Researcher: The target is a Cupin 2 conserved barrel domain protein from Chloroflexota: MTEPQQERWFEVAPGIRRRTIAVTGRMQQILVELDQGARLPEHRHPHEQITHLISGRLRFFIEGKVREVKPGDTVALPGNMPHGVEALEASLAIDTFSPPREDMLAQDAAP

The starting antibody Fv, numbered sequentially along each chain, is: VH: QVQLQQWGAGLLKPSETLSLTCAVYGGSFKGFNWSWIRQPPGKGLEWIGEIQDDGYTNYNPSLKSRVTMSVDTSKNQFSLKVSSVTAADTAVYFCARTDDDFGFAEVWGKGTTVTVSS VL: QSVLTQPPSASGTPGQRVSISCSGSSSNIGLDFVWWYQQLPGTAPKLLIFKDVMRPSGVPDRFSGSKSGTSASLAISGLRSEDEADYYCAAWDVSLDASVFGTGTKVTVL

Here is the predicted structure of the unmutated complex.
């Protein structure tokens, strides 16, 4: 079931936007666009997350340790793992969540 | 529309335990965090703590020794207990839904006035 | 003591711009997002600004947030009588491992 707004972008934080591209019963995949210099402070969520960088360059902060991420790299984050990110360049990434992010699905379904 | 309905005893004596409950209507309970905030008469807001739908809690350090929160996912409810109350615990108590990533309240209950007699 | 400090009051006449500061530290505003709440008399707080600068749907664009270093500011342009309320900033504090609210600012429309 696909609505005309399935390609809607939502601002996640200043300079960061996301769009849901697929949902199953146990998984959700989103695209994330990040402007150069955009950052998301350290946070955690129970959802497992895999981030794959398509283009650009990211710096991840995972439990206080720094990891630079280049196109083609993948970061796997277990549930409740503290993490933050900074875009060193304008970047495009795919995030995969399990289970699906209920807050994002509610936002996607809103008029 | 998500709505929060809260209830509990409004008049307590010193040393009693404050107990409040908040029920969630019109939206998902799962995937969100749930918090309690209080406001003494004529004063500002004070965060009491939050609980995830899986039971993980985080409490204001100044209150932590007296505070317990719980969830009942079968009823879409979450609860607050504050033990050993004093007049300093007199306040309006609000329940709220918070962003599960960054912990700030977006949807608020209407508040419950709790008075602790002196 | 509160870790986020606001002026206790601010005032303006209709149509003017009012700014409310929120002073924090490197353990809160310097590391994390700032939220702003509006509380009309006798009501629950309402989210006005989130993640430093973003407005929820339904909040007019005459409300704006900004942040520099360890301080944040809420601006109300085109002040209206219905803006008379208490305003609170909020942020996560990593040293306390807790959410903290600012001391609150009462805005009066003259």
């Amino acid at each position: 079931m696909t609505e005309p707004q399935q390609e809607r972008w939502f601002e996640v934080a200043p300079g960061i936007r996301r769009r849901t591209i697929a949902v199953t019963g146990r998984m959700q995949q989103i695209l994330v666009e990040l402007d150069q210099g955009a950052r998301l402070p350290e946070h955690r969520h129970p959802h497992e997350q895999i981030t794959h960088l398509i283009s650009g360059r990211l710096r991840f902060f995972i439990e206080g340790k720094v990891r630079e991420v280049k196109p083609g790299d993948t970061v796997a984050l277990p549930g409740n793992m503290p993490h933050g990110v900074e875009a060193l360049e304008a970047s495009l990434a795919i995030d995969t969540f399990s289970p699906p992010r209920e807050d994002m699905l509610a936002q996607d379904a809103a008029p | 529309q998500v709505q929060l309905q809260q209830w509990g005893a409004g008049l307590l004596k010193p040393s009693e335990t404050l107990s409040l409950t908040c029920a969630v209507y019109g939206g998902s309970f799962k995937g969100f965090n749930w918090s309690w905030i209080r406001q003494p008469p004529g004063k500002g807001l004070e965060w009491i703590g939050e609980i995830q739908d899986d039971g993980y809690t985080n409490y204001n350090p100044s209150l932590k020794s007296r505070v317990t929160m719980s969830v009942d996912t079968s009823k879409n409810q979450f609860s607050l207990k504050v033990s050993s109350v004093t007049a300093a615990d007199t306040a309006v108590y609000f329940c709220a839904r918070t962003d599960d990533d960054f912990g700030f309240a977006e949807v608020w209950g209407k508040g419950t006035t709790v008075t602790v007699s002196s | 003591q509160s870790v986020l400090t606001q002026p206790p009051s601010a005032s303006g006449t209709p149509g003017q711009r009012v700014s409310i500061s929120c002073s924090g530290s490197s353990s809160n505003i310097g590391l994390d997002f700032v939220w702003w709440y509006q509380q009309l008399p006798g009501t629950a707080p309402k989210l006005l600004i989130f993640k430093d600068v973003m407005r929820p749907s339904g909040v007019p664009d005459r409300f704006s947030g900004s942040k520099s270093g360890t301080s944040a500011s809420l601006a109300i342009s085109g002040l209206r009588s219905e803006d008379e309320a208490d305003y609170y900033c909020a942020a996560w504090d990593v040293s306390l491992d807790a959410s903290v609210f600012g001391t609150g600012t009462k805005v009066t429309v003259l």

Modeller: All structures and outcomes here are computed predictions rather than measurements, so real binding may differ.

Researcher: What does light F33I, in CDR-L1, do?

Modeller: It is predicted to diminish binding sharply. In the parent, the best design so far, light Phe33 lies against target Ala13, Pro14, Leu40 and Pro41. With isoleucine, the antibody cannot be placed reliably. A smaller, branched side chain probably cannot span both stretches of the target as the ring does.

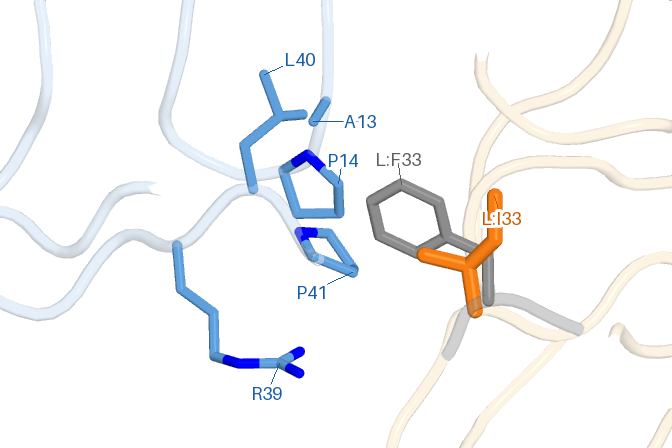
Light F33I is overlaid on the parent's pose near target Ala13, Pro14, Leu40 and Pro41, with the old side chain gray, the new one orange and target residues blue. These views use one predicted model apiece and draw its polar contacts as dashes; the text goes by what most predictions agree on, which may be fewer bonds.

Researcher: And heavy D101E, in CDR-H3?

Modeller: The modelled interface deteriorates badly. Heavy Asp101 rests against target His43 and forms a salt bridge with target Arg101, whereas the glutamate candidate has no dependable pose. The charge is unchanged, which suggests that side-chain length matters.

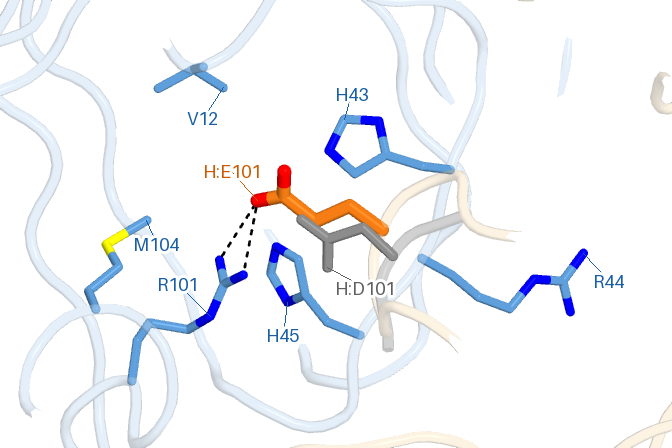
Heavy D101E is shown with target His43 and Arg101.

Researcher: How does light D32Q, in CDR-L1, fare?

Modeller: It is predicted to boost binding, and this candidate becomes the parent. Aspartate packs against target Pro41, while glutamine hydrogen-bonds to the backbone of target Glu42. Heavy Gln52 also gains contact with target Pro46. The new bond may help, as may removing a negative charge near a glutamate.

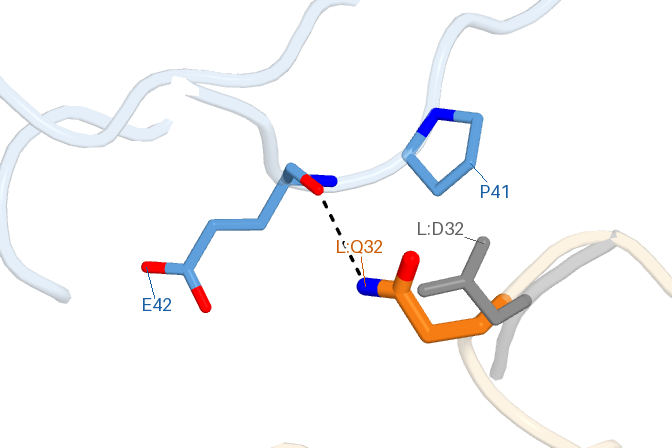
Light D32Q appears beside target Pro41 and Glu42.

Researcher: What about light Q32N at the same position?

Modeller: Predicted binding holds about level, so glutamine stays. The shorter asparagine loses the backbone hydrogen bond and only grazes target Pro41. Since both amides fare similarly, shedding aspartate's charge probably matters more than that bond.

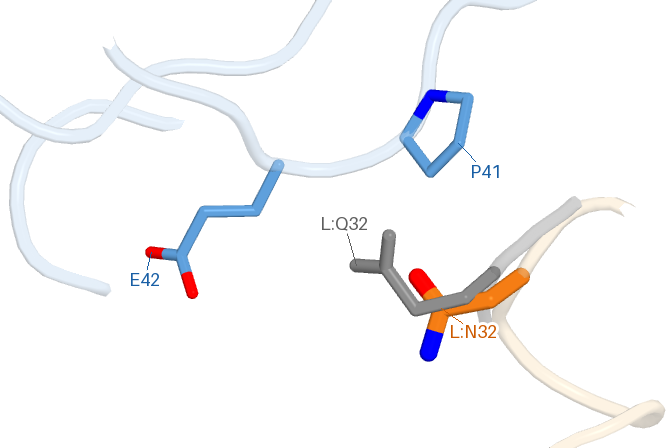
Light Q32N is drawn with target Pro41 and Glu42.

Researcher: What happens with light M54H, in CDR-L2?

Modeller: The modelled interface deteriorates severely. Light Met54 lies across Glu11 and Ala13 on a target strand, and histidine leaves no trustworthy arrangement of the complex. A rigid, polar ring may fit that surface less well than flexible methionine.

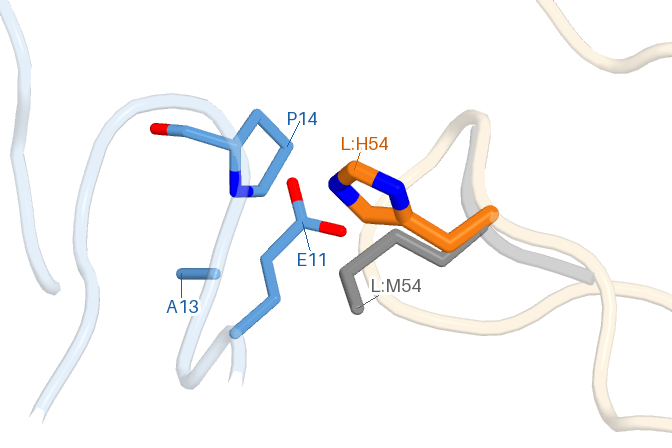
Light M54H is overlaid on the parent's pose beside target Glu11, Ala13 and Pro14.

Researcher: And light M54T?

Modeller: This too is predicted to diminish binding greatly. The complex cannot be modelled with confidence, but threonine is short and branched, so it plausibly falls short of the strand that methionine covers.

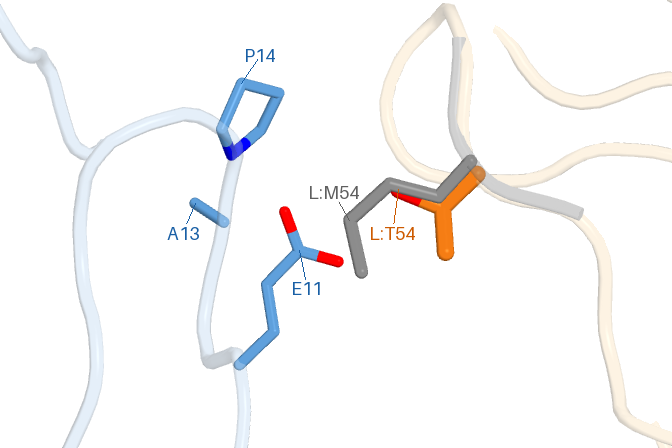
Light M54T is shown near target Glu11, Ala13 and Pro14.

Researcher: What does light M54R give?

Modeller: Another large deterioration of the modelled interface, so methionine remains. Arginine is long and could in principle pair with target Glu11, yet no reliable pose emerges. Together, these substitutions suggest that the position needs both reach and nonpolar character.

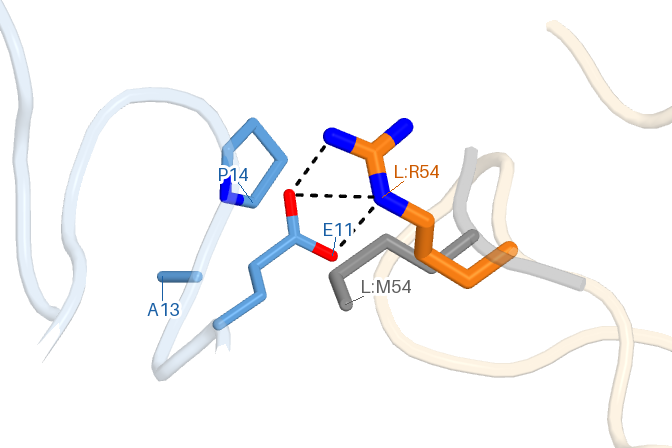
Light M54R appears with target Glu11, Ala13 and Pro14.

Researcher: Back in CDR-H3, how does heavy D101S do?

Modeller: It is predicted to diminish binding steeply. Serine is small but neutral, so it cannot keep the salt bridge to target Arg101, and the antibody's placement becomes uncertain. Taken with glutamate, this points to a need for negative charge at aspartate's length.

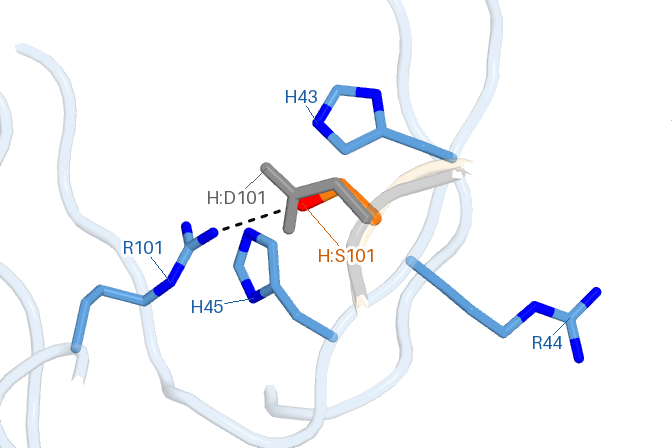
Heavy D101S is drawn beside target His43 and Arg101.

Researcher: What about heavy Y56R, in CDR-H2?

Modeller: The modelled interface improves, making this the parent. Tyrosine hydrogen-bonds to target Arg44, while arginine instead packs against target Asn80 and hydrogen-bonds to it. Light Phe33 regains contact with target Pro14, and heavy Gln52 loses its packing on target Pro46 and a hydrogen bond to target Asn80. The new contacts apparently outweigh those losses and the like charge of nearby target Arg44.

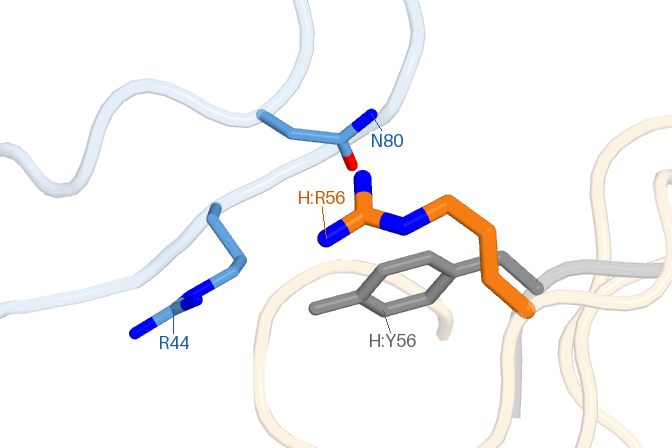
Heavy Y56R is shown with target Arg44 and Asn80.

Researcher: How does light F33Y compare with that parent?

Modeller: It is predicted to diminish binding. Tyrosine keeps the contact with target Pro41 but loses target Ala13, Pro14 and Leu40. Packing also disappears between heavy Phe102 and target Leu40, and between heavy Arg56 and target Asn80. The added hydroxyl seems ill suited to this nonpolar patch.

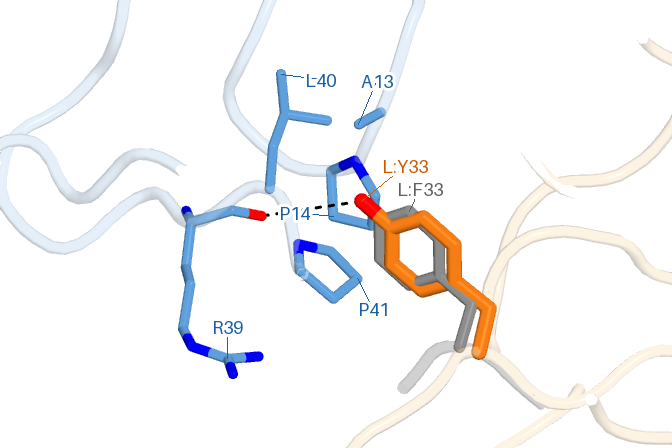
Light F33Y appears near target Ala13, Pro14, Leu40 and Pro41.

Researcher: And heavy F102I, in CDR-H3?

Modeller: Here the modelled interface deteriorates drastically. Heavy Phe102 sits against target Leu40, Pro41 and His43, and the isoleucine candidate yields no credible pose. Hydrophobicity alone appears insufficient without the ring's broad, flat face.

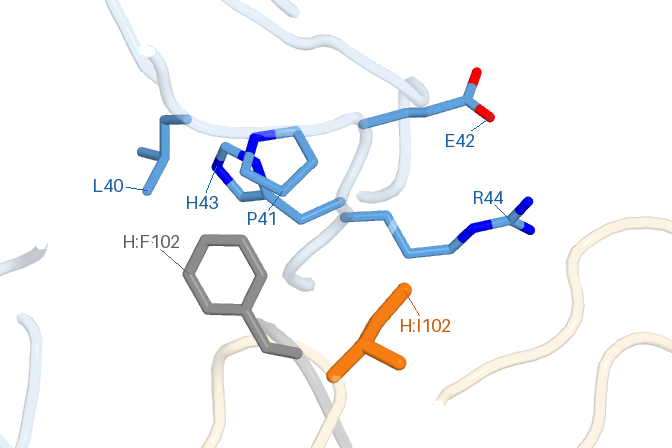
Heavy F102I is drawn with target Leu40, Pro41 and His43.

Researcher: What comes of light D97L, in CDR-L3?

Modeller: The substitution is predicted to diminish binding. Neither side chain contacts the target consistently. Elsewhere, light Met54 gains packing on target Val12 and heavy Arg56 loses its packing on target Asn80, but the contacts do not clearly explain the result.

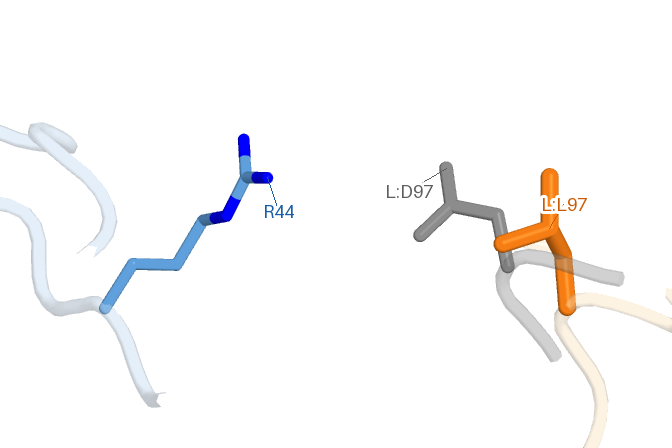
Light D97L is shown with target Arg44.

Researcher: What does heavy D100V, in CDR-H3, do?

Modeller: It is predicted to boost binding and is carried into the parent. Aspartate forms a salt bridge with target Arg101 but also sits near the like-charged target Asp103. Valine only brushes those residues and the target loop from Arg44 to His47. Relief from repulsion may be worth more than the lost salt bridge.

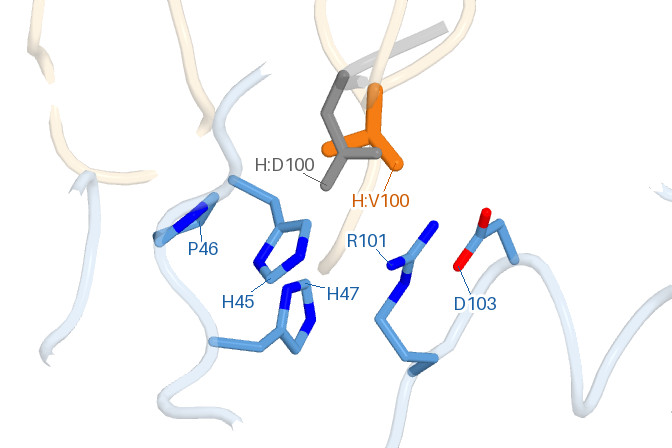
Heavy D100V appears among target His45, Pro46, His47, Arg101 and Asp103.

Researcher: How about light V94R, in CDR-L3?

Modeller: Predicted binding is essentially unchanged, and the parent keeps valine. Valine has no persistent target contact, while arginine reaches target Glu42 to form a salt bridge. The cost of shedding water and restraining a long side chain may cancel that attraction.

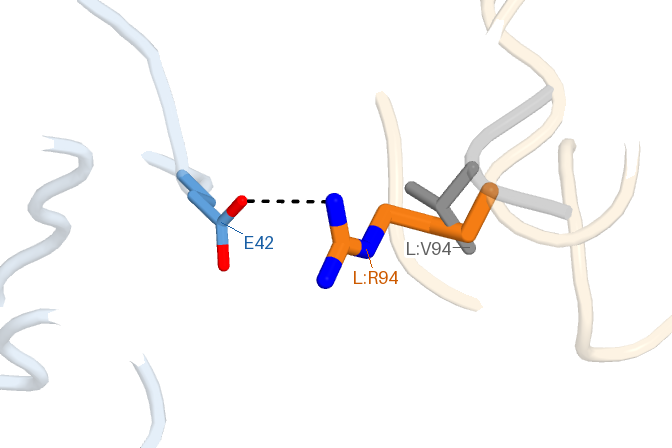
Light V94R is drawn beside target Glu42.

Researcher: And heavy K30R, in CDR-H1?

Modeller: The modelled interface neither improves nor deteriorates appreciably, so lysine stays. Lysine skims target Glu102 and arginine packs against it more fully, but with the same charge, that extra contact seems to add little.

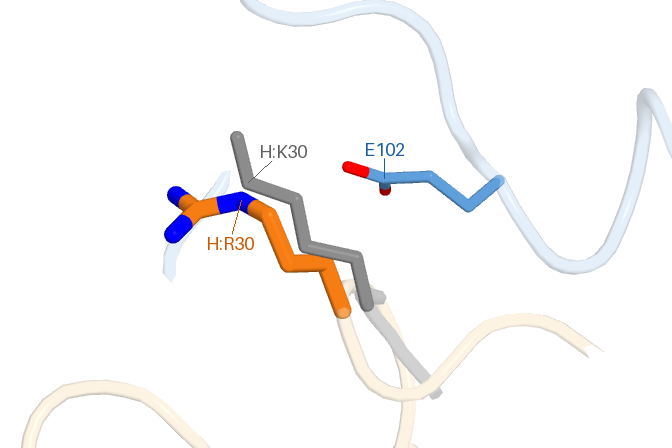
Heavy K30R is shown next to target Glu102.

Researcher: What happens with heavy D101Y?

Modeller: It is predicted to diminish binding severely. Tyrosine packs against target His43, His45 and Arg101 and hydrogen-bonds to that arginine, while heavy Arg56 gains a hydrogen bond to target Asn80. The salt bridge is gone, however, and added contacts apparently cannot replace a short, well-placed carboxylate.

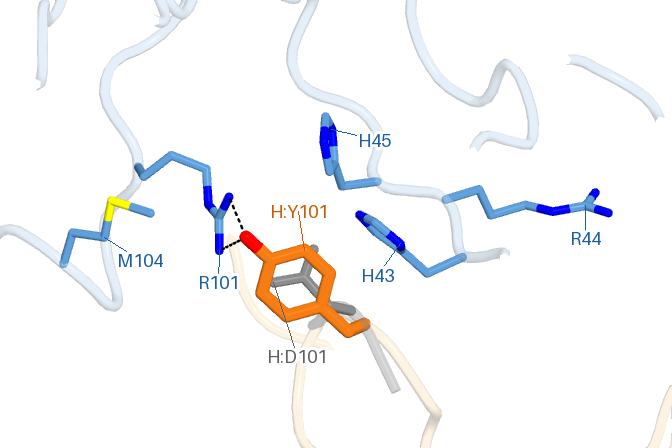
Heavy D101Y appears with target His43, His45 and Arg101.

Researcher: Which candidate ranks best overall?

Modeller: The one with light D32Q + heavy Y56R + heavy D100V, a combination predicted to boost binding greatly over the start: VH: QVQLQQWGAGLLKPSETLSLTCAVYGGSFKGFNWSWIRQPPGKGLEWIGEIQDDGRTNYNPSLKSRVTMSVDTSKNQFSLKVSSVTAADTAVYFCARTDVDFGFAEVWGKGTTVTVSS VL: QSVLTQPPSASGTPGQRVSISCSGSSSNIGLQFVWWYQQLPGTAPKLLIFKDVMRPSGVPDRFSGSKSGTSASLAISGLRSEDEADYYCAAWDVSLDASVFGTGTKVTVL

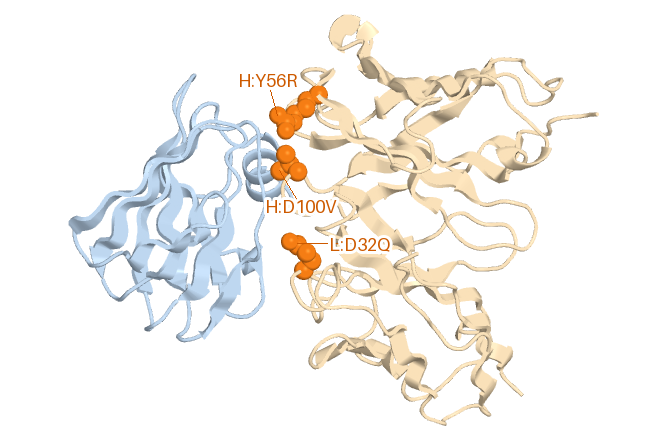
The whole final complex shows the target in pale blue and the binder in pale orange, with side chains that differ from the start as orange spheres.

Researcher: What does this target want from a binder?

Modeller: The predictions favor phenylalanine at light 33 and heavy 102 around target Leu40 and Pro41, flexible nonpolar methionine at light 54 along the target strand, and aspartate at heavy 101 paired with target Arg101. These positions appear to carry the interface. Around them, the models prefer a neutral amide at light 32, arginine at heavy 56 against target Asn80, and uncharged valine at heavy 100.

They argue against swapping either phenylalanine for isoleucine, adding a hydroxyl at light 33, putting polar residues at light 54 or leucine at light 97, and altering the length or charge of heavy 101. Aspartate is disfavored at light 32 and heavy 100, both near acidic target residues, and an extra salt bridge does not by itself boost predicted binding.